Researcher: The target is the TGS domain of threonine--tRNA ligase from Bdellovibrio bacteriovorus.

Target sequence: LMSQITIILPDNSTKVFDHEPTALEVAMSIGPRLAKETLGAKLNGSTEISDLRTVLKDQTKVALVT

Starting minibinder: MKKKLSKKELEEFDRNMLEMLRLVSESGQAREFMAILARLGSEFFDKAEENPEIFKKYLEKAKNAPPEERLRIMEEMLKELGLR

Co-folded model of the target and the binder:
Amino acid sequence: LMSQITIILPDNSTKVFDHEPTALEVAMSIGPRLAKETLGAKLNGSTEISDLRTVLKDQTKVALVT
Amino acid sequence: MKKKLSKKELEEFDRNMLEMLRLVSESGQAREFMAILARLGSEFFDKAEENPEIFKKYLEKAKNAPPEERLRIMEEMLKELGLR
Repeated sequence: LMSQITIILPDNSTKVFDHEPTALEVAMSIGPRLAKETLGAKLNGSTEISDLRTVLKDQTKVALVT
Repeated sequence: MKKKLSKKELEEFDRNMLEMLRLVSESGQAREFMAILARLGSEFFDKAEENPEIFKKYLEKAKNAPPEERLRIMEEMLKELGLR
């Protein structure tokens, strides 16, 4: 079986990838409308806003910033 | 402001965008392409939505190309859209 990367959204739903995604890729997987409006991401409860190009690890909790 | 697409047109654009993401992810080039898109921000979406035939043309090109060429094809699309 291939490795899976699980990204956790604020509502505790998940998105699963077969590679480590960037924050923009997560936004795009939810919907292109959201991705268009997304400016960055807060990771694992951080108040710091990470760049959309930030590579996310397995089990990262992501709050997209619009 | 940009021209607004109909609901049907937006749904088709969104489906094509998700297919593009799938193609670049299969080639292992998603990170590089998404980095380019992140720098462009909403300008990419605006231009692609205004020119859906250009977007669709390059999506079809990428589908028919070897995986290693897909990022270059997407960069050609950006140039035709006037973004790079």

All structures and binding effects here are computed predictions, with no experimental measurement behind them.

What happens if the binder changes Met20 to Phe, Arg31 to Gly and Ser42 to Asp?

Modeller: The calculation strongly disfavors this variant and finds no reliable way to place it. In the starting binder, Arg31 on helix 2 hydrogen-bonds to the backbone of target Glu20 and rests against target Thr22 and Val55. Binder Ser42 touches target Lys36, while binder Met20 has no lasting partner. Glycine removes arginine's reach and may loosen the helix, but the blame could be shared. The starting design remains the incumbent.

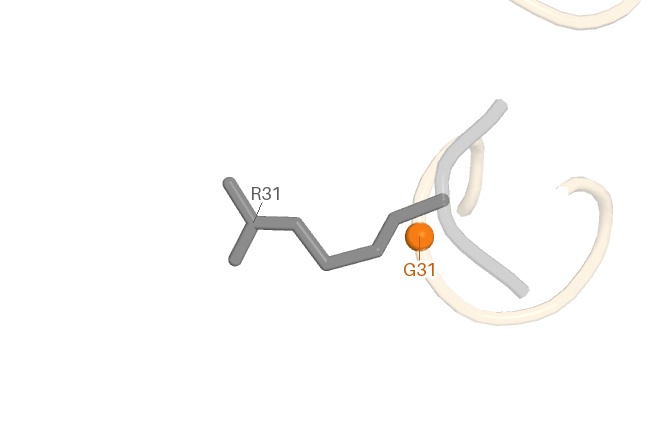
Binder Arg31 to Gly, with the old binder overlaid on the new pose, the old side chain gray and the new residue orange; target residues, blue in close-ups, are too distant to draw. Dashes in these pictures mark polar contacts in a single prediction; only those that persist from model to model count as bonds in the text.

Researcher: What about binder Asp14 to Met alone?

Modeller: It is heavily disfavored, so the incumbent stays. Asp14, on helix 1, lies against target Pro32 and forms a salt bridge with target Arg33. With uncharged methionine there, no dependable binding arrangement emerges. I infer that the charge pair helps position this particular design.

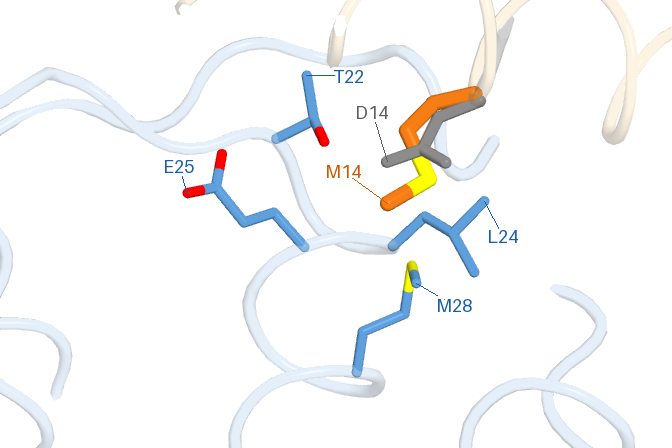
Binder Asp14 to Met, with the old binder overlaid on the new pose and target Thr22, Leu24, Glu25 and Met28 drawn.

Researcher: Suppose the binder takes Ser25 to Asn, Arg31 to Gln and Ala38 to Trp.

Modeller: That is disfavored by a wide margin and dropped. The incumbent's Ser25 hydrogen-bonds to target Glu25, its Arg31 reaches the target backbone, and its Ala38, on helix 2, sits against target Leu52 and Arg53. The variant's position is too uncertain to assign new contacts. Glutamine is shorter than arginine and may miss the backbone, although either accompanying change could also matter.

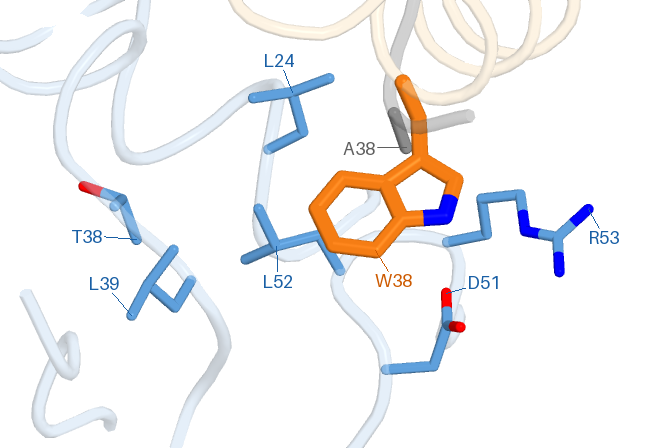
Binder Ala38 to Trp, shown with target residues including Leu24, Asp51, Leu52 and Arg53.

Researcher: How does the binder fare with Phe13 to Tyr, Asp14 to Met, Leu18 to Met and Ala38 to Tyr?

Modeller: The calculation sharply disfavors the set, and none of it is kept. On the incumbent's helix 1, Phe13 only grazes target Arg33, and Leu18 leans on target Pro32. No trustworthy pose shows what their replacements or binder Tyr38 would do. Asp14 to Met was already damaging alone in this background, so the result says little about the other three.

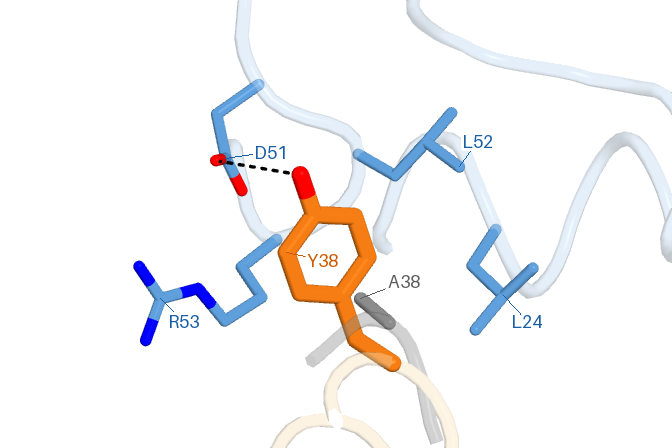
Binder Ala38 to Tyr, with target Leu24, Asp51, Leu52 and Arg53.

Researcher: And a binder with Phe13 to Tyr, Leu21 to Tyr, Ala38 to Tyr and Phe55 to Leu?

Modeller: This variant is favored and becomes the incumbent, with all four changes. On helix 1, Leu21 simply rested against target Glu25, whereas Tyr21 hydrogen-bonds to it and lies against target Met28. Tyrosine plausibly suits that spot by offering a hydroxyl to the acid and a ring to the methionine.

Binder Tyr13 now meets target Pro32, binder Tyr38 keeps alanine's partners, and binder Leu55, on helix 4, makes no persistent contact. Elsewhere, binder Leu18 gains target Ser29, while binder Glu49 loses its salt bridge to target Arg33. No single change can claim the gain.

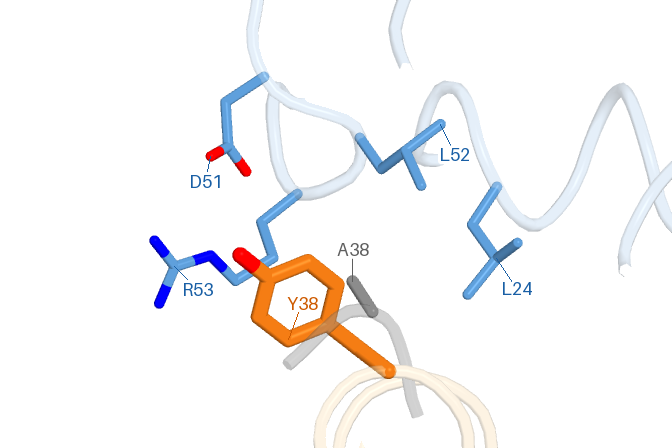
Target Leu24, Asp51, Leu52 and Arg53 around the binder's Ala38 to Tyr change.

Researcher: What comes of Leu18 to Ala, Arg31 to Trp and Glu49 to Gln in that binder?

Modeller: They are strongly disfavored together, and the incumbent stands. Its Leu18 covers target Ser29 and Pro32, its Arg31 bonds to the backbone of target Glu20, and its Glu49, on helix 3, pairs with target Lys36. The variant cannot be placed with confidence. Alanine offers less nonpolar surface, tryptophan lacks arginine's flexible reach, and glutamine has no charge, so each could contribute.

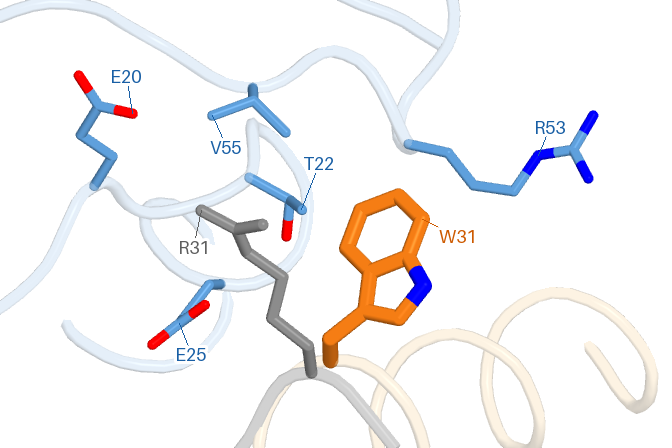
Binder Arg31 to Trp, with target Glu20, Thr22, Glu25, Arg53 and Val55.

Researcher: How about binder Leu18 to Met, Tyr38 back to Ala, and Met74 to Val?

Modeller: The calculation favors these, and all three carry forward. Met18 keeps leucine's contacts with target Ser29 and Pro32 and extends to target Met28 and Gly31. Its longer, flexible chain may follow this surface better, though that change is not isolated. Binder Ala38 retains target Arg53 but gives up target Leu52, and binder Tyr13 slips off target Pro32. Position 74, on binder helix 5, has no stable target contact before or after.

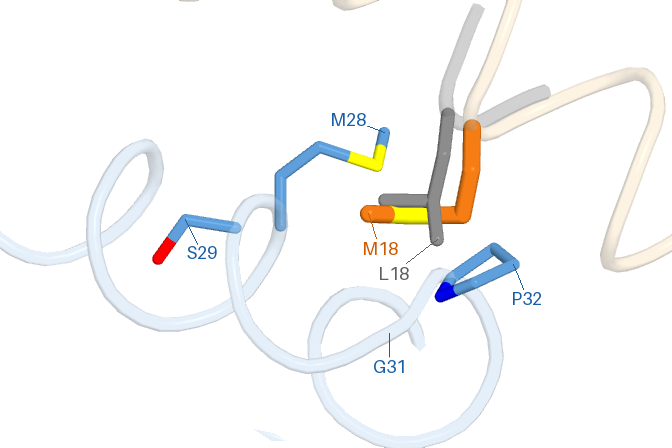
Binder Leu18 to Met, with target Met28, Ser29, Gly31 and Pro32.

Researcher: What does binder Ser27 to Ala do by itself?

Modeller: It is favored and joins the incumbent. Neither residue consistently touches the target, so contacts do not explain the result. Alanine generally suits helices better than serine and might steady helix 1.

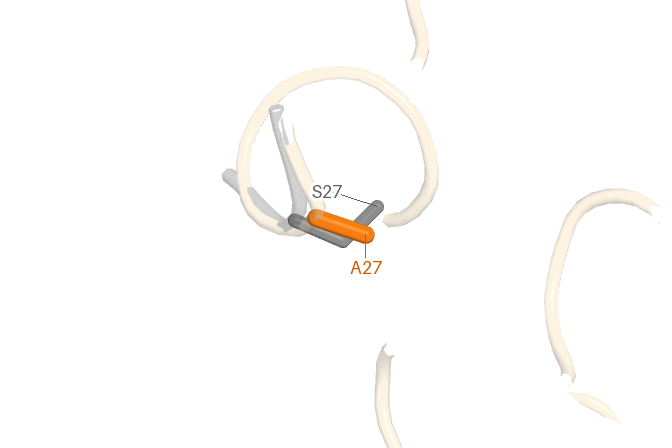
Binder Ser27 to Ala, with no target residue near enough to draw.

Researcher: Consider Tyr21 to Phe, Arg31 to Gly and Met34 to Thr in the binder.

Modeller: That combination is heavily disfavored and set aside. Phe21 lies against target Leu24, Glu25 and Met28 but lacks the hydroxyl that bonded to Glu25. Gly31 loses the target's Glu20 backbone and Val55, merely brushing its Thr22. On binder helix 2, Met34 covered target Leu24, Glu25 and Met28; threonine instead hydrogen-bonds to target Thr22 and touches target Leu24 and Arg53.

Binder Ser25 gains a hydrogen bond to target Glu25, but binder Met18 leaves target Met28 and Ser29, and binder Phe45 leaves target Pro32. The new interactions apparently cannot make up for those lost.

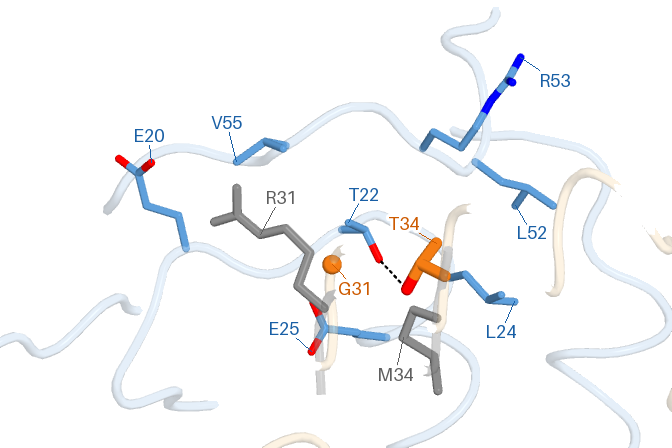
Binder Met34 to Thr and Arg31 to Gly, with target residues including Glu20, Thr22, Leu24, Arg53 and Val55.

Researcher: Where do binder Asp14 to Gln, Met34 to Leu and Phe45 to Val lead?

Modeller: To a strongly disfavored variant, which leaves the incumbent in place. Phe45, on helix 3, spans target Met28, Pro32, Ala35 and Lys36, probably too broad an area for valine. Glutamine gives up Asp14's charge pairing with target Arg33, and branched leucine may fit differently from Met34. Without a reliable pose or separate variants, these remain possibilities.

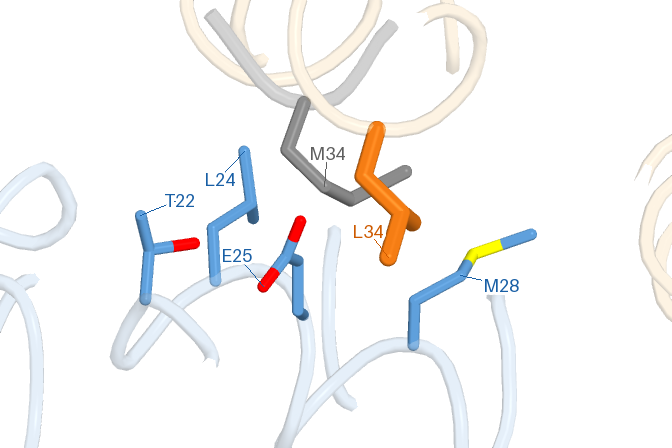
Binder Met34 to Leu, with target Thr22, Leu24, Glu25 and Met28.

Researcher: What if the binder has Met18 to Ala, Tyr21 to Phe and Met34 to Thr?

Modeller: The calculation disfavors that by a large margin, so nothing carries forward. Ala18 only skims target Pro32, where methionine also reached target Met28, Ser29 and Gly31. Binder Phe21 keeps target Met28 and Ser29 but loses target Glu25. Binder Thr34 keeps target Leu24 and Glu25 but loses target Met28, as does binder Met17. Since binder Arg31 is intact here, thinner packing and the missing hydroxyl seem costly enough without its loss.

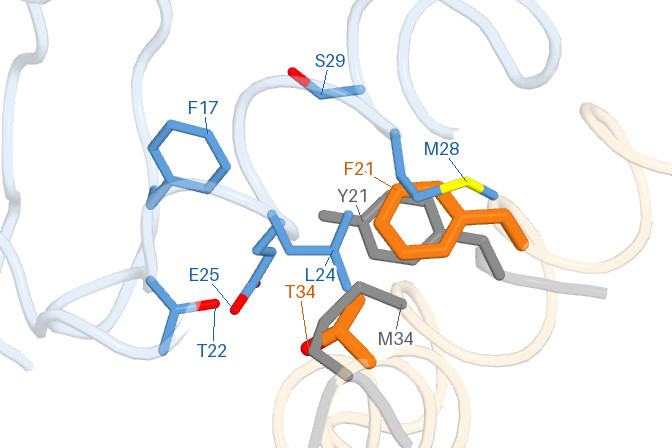
Binder Tyr21 to Phe and Met34 to Thr, with target residues including Leu24, Glu25, Met28 and Ser29.

Researcher: And binder Arg31 to Ile, Phe45 to Glu and Asp46 to Gln?

Modeller: They are sharply disfavored, with no convincing placement, and the incumbent holds. Isoleucine's side chain cannot reproduce Arg31's hydrogen bond. Glutamate puts charge where Phe45 covered a largely nonpolar patch, and glutamine cannot keep Asp46's salt bridge from helix 3 to target Lys36. Any of these could be responsible.

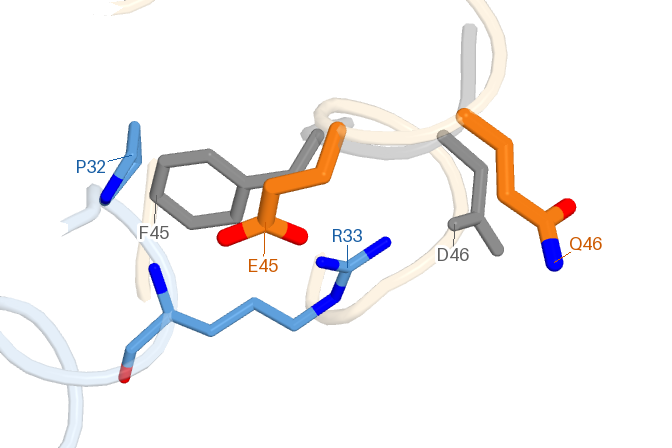
Binder Phe45 to Glu and Asp46 to Gln, with the old binder overlaid on the new pose and target Pro32 and Arg33 drawn.

Researcher: How do binder Asp14 to Met, Gln29 to Gly and Ala38 to Tyr compare?

Modeller: The calculation favors them, making this variant the incumbent. Met14 stays against target Pro32 without the salt bridge to target Arg33. Binder Tyr38 adds contact with target Leu52 and both touches and hydrogen-bonds to target Arg33's counterpart on the other patch, Arg53. Position 29, on binder helix 2, has no lasting partner either way. Binder Ser42 regains target Lys36, and binder Glu49 switches its salt bridge from that lysine to target Arg33.

The switch might compensate for losing Asp14. However, the starting design also had that Glu49 bridge and did not tolerate Met14, so contacts alone do not explain the difference.

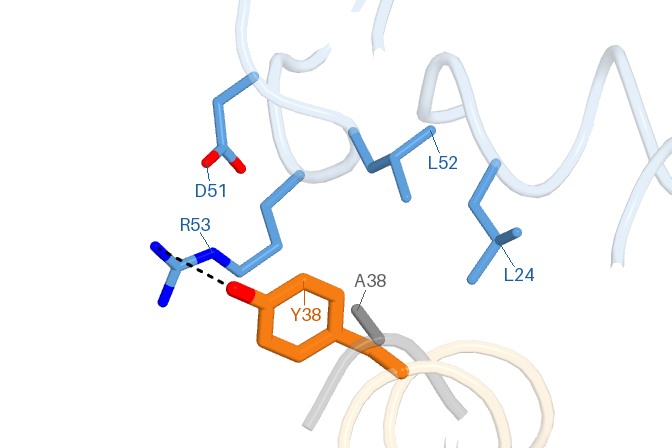
The binder's Ala38 to Tyr change beside target Leu24, Asp51, Leu52 and Arg53.

Researcher: What about binder Ala30 to Glu alone?

Modeller: It is strongly disfavored, so alanine stays. Ala30, on helix 2, sits against target His19, and with glutamate the binder has no dependable pose. The larger side chain may crowd this spot, or its charge may be repelled by target Glu20 and Glu25.

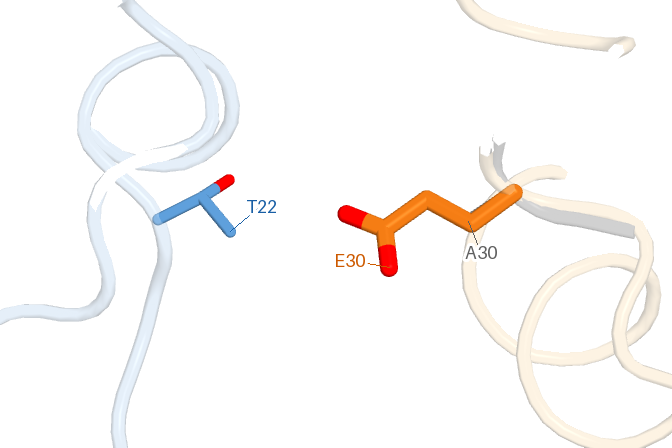
Binder Ala30 to Glu, with the old binder overlaid on the new pose and target Thr22 drawn.

Researcher: Which design is best overall?

Modeller: The incumbent, which is strongly favored over the start and has a confidently predicted interface. It carries Phe13 to Tyr, Asp14 to Met, Leu18 to Met, Leu21 to Tyr, Ser27 to Ala, Gln29 to Gly, Ala38 to Tyr, Phe55 to Leu and Met74 to Val.

Final sequence: MKKKLSKKELEEYMRNMMEMYRLVSEAGGAREFMAILYRLGSEFFDKAEENPEILKKYLEKAKNAPPEERLRIVEEMLKELGLR

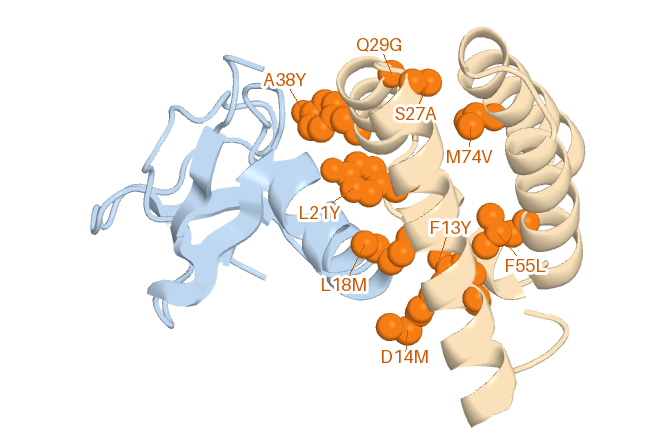
The whole final complex, with the target pale blue, the binder pale orange and side chains that differ from the start as orange spheres.

Researcher: What does this target want from a binder?

Modeller: The predictions favor broad nonpolar cover over target Met28 and Pro32, supplied between them by binder Met14, Met17, Met18, Met34 and Phe45. Around that, they favor side chains that both pack and hydrogen-bond: binder Tyr21 at target Glu25, binder Arg31 at the backbone of target Glu20, and binder Tyr38 at target Arg53, though alanine also serves at 38. The binder's acidic Asp46 and Glu49 complement target Lys36 and Arg33.

Single changes support alanine at binder positions 27 and 30, argue against glutamate at 30, and warn that removing Asp14 can be costly, although one later combination tolerates it. On the less direct evidence of grouped changes, the predictions disfavor replacing binder Arg31, removing Tyr21's hydroxyl, or trading Met18, Met34 and Phe45 for shorter or more polar side chains.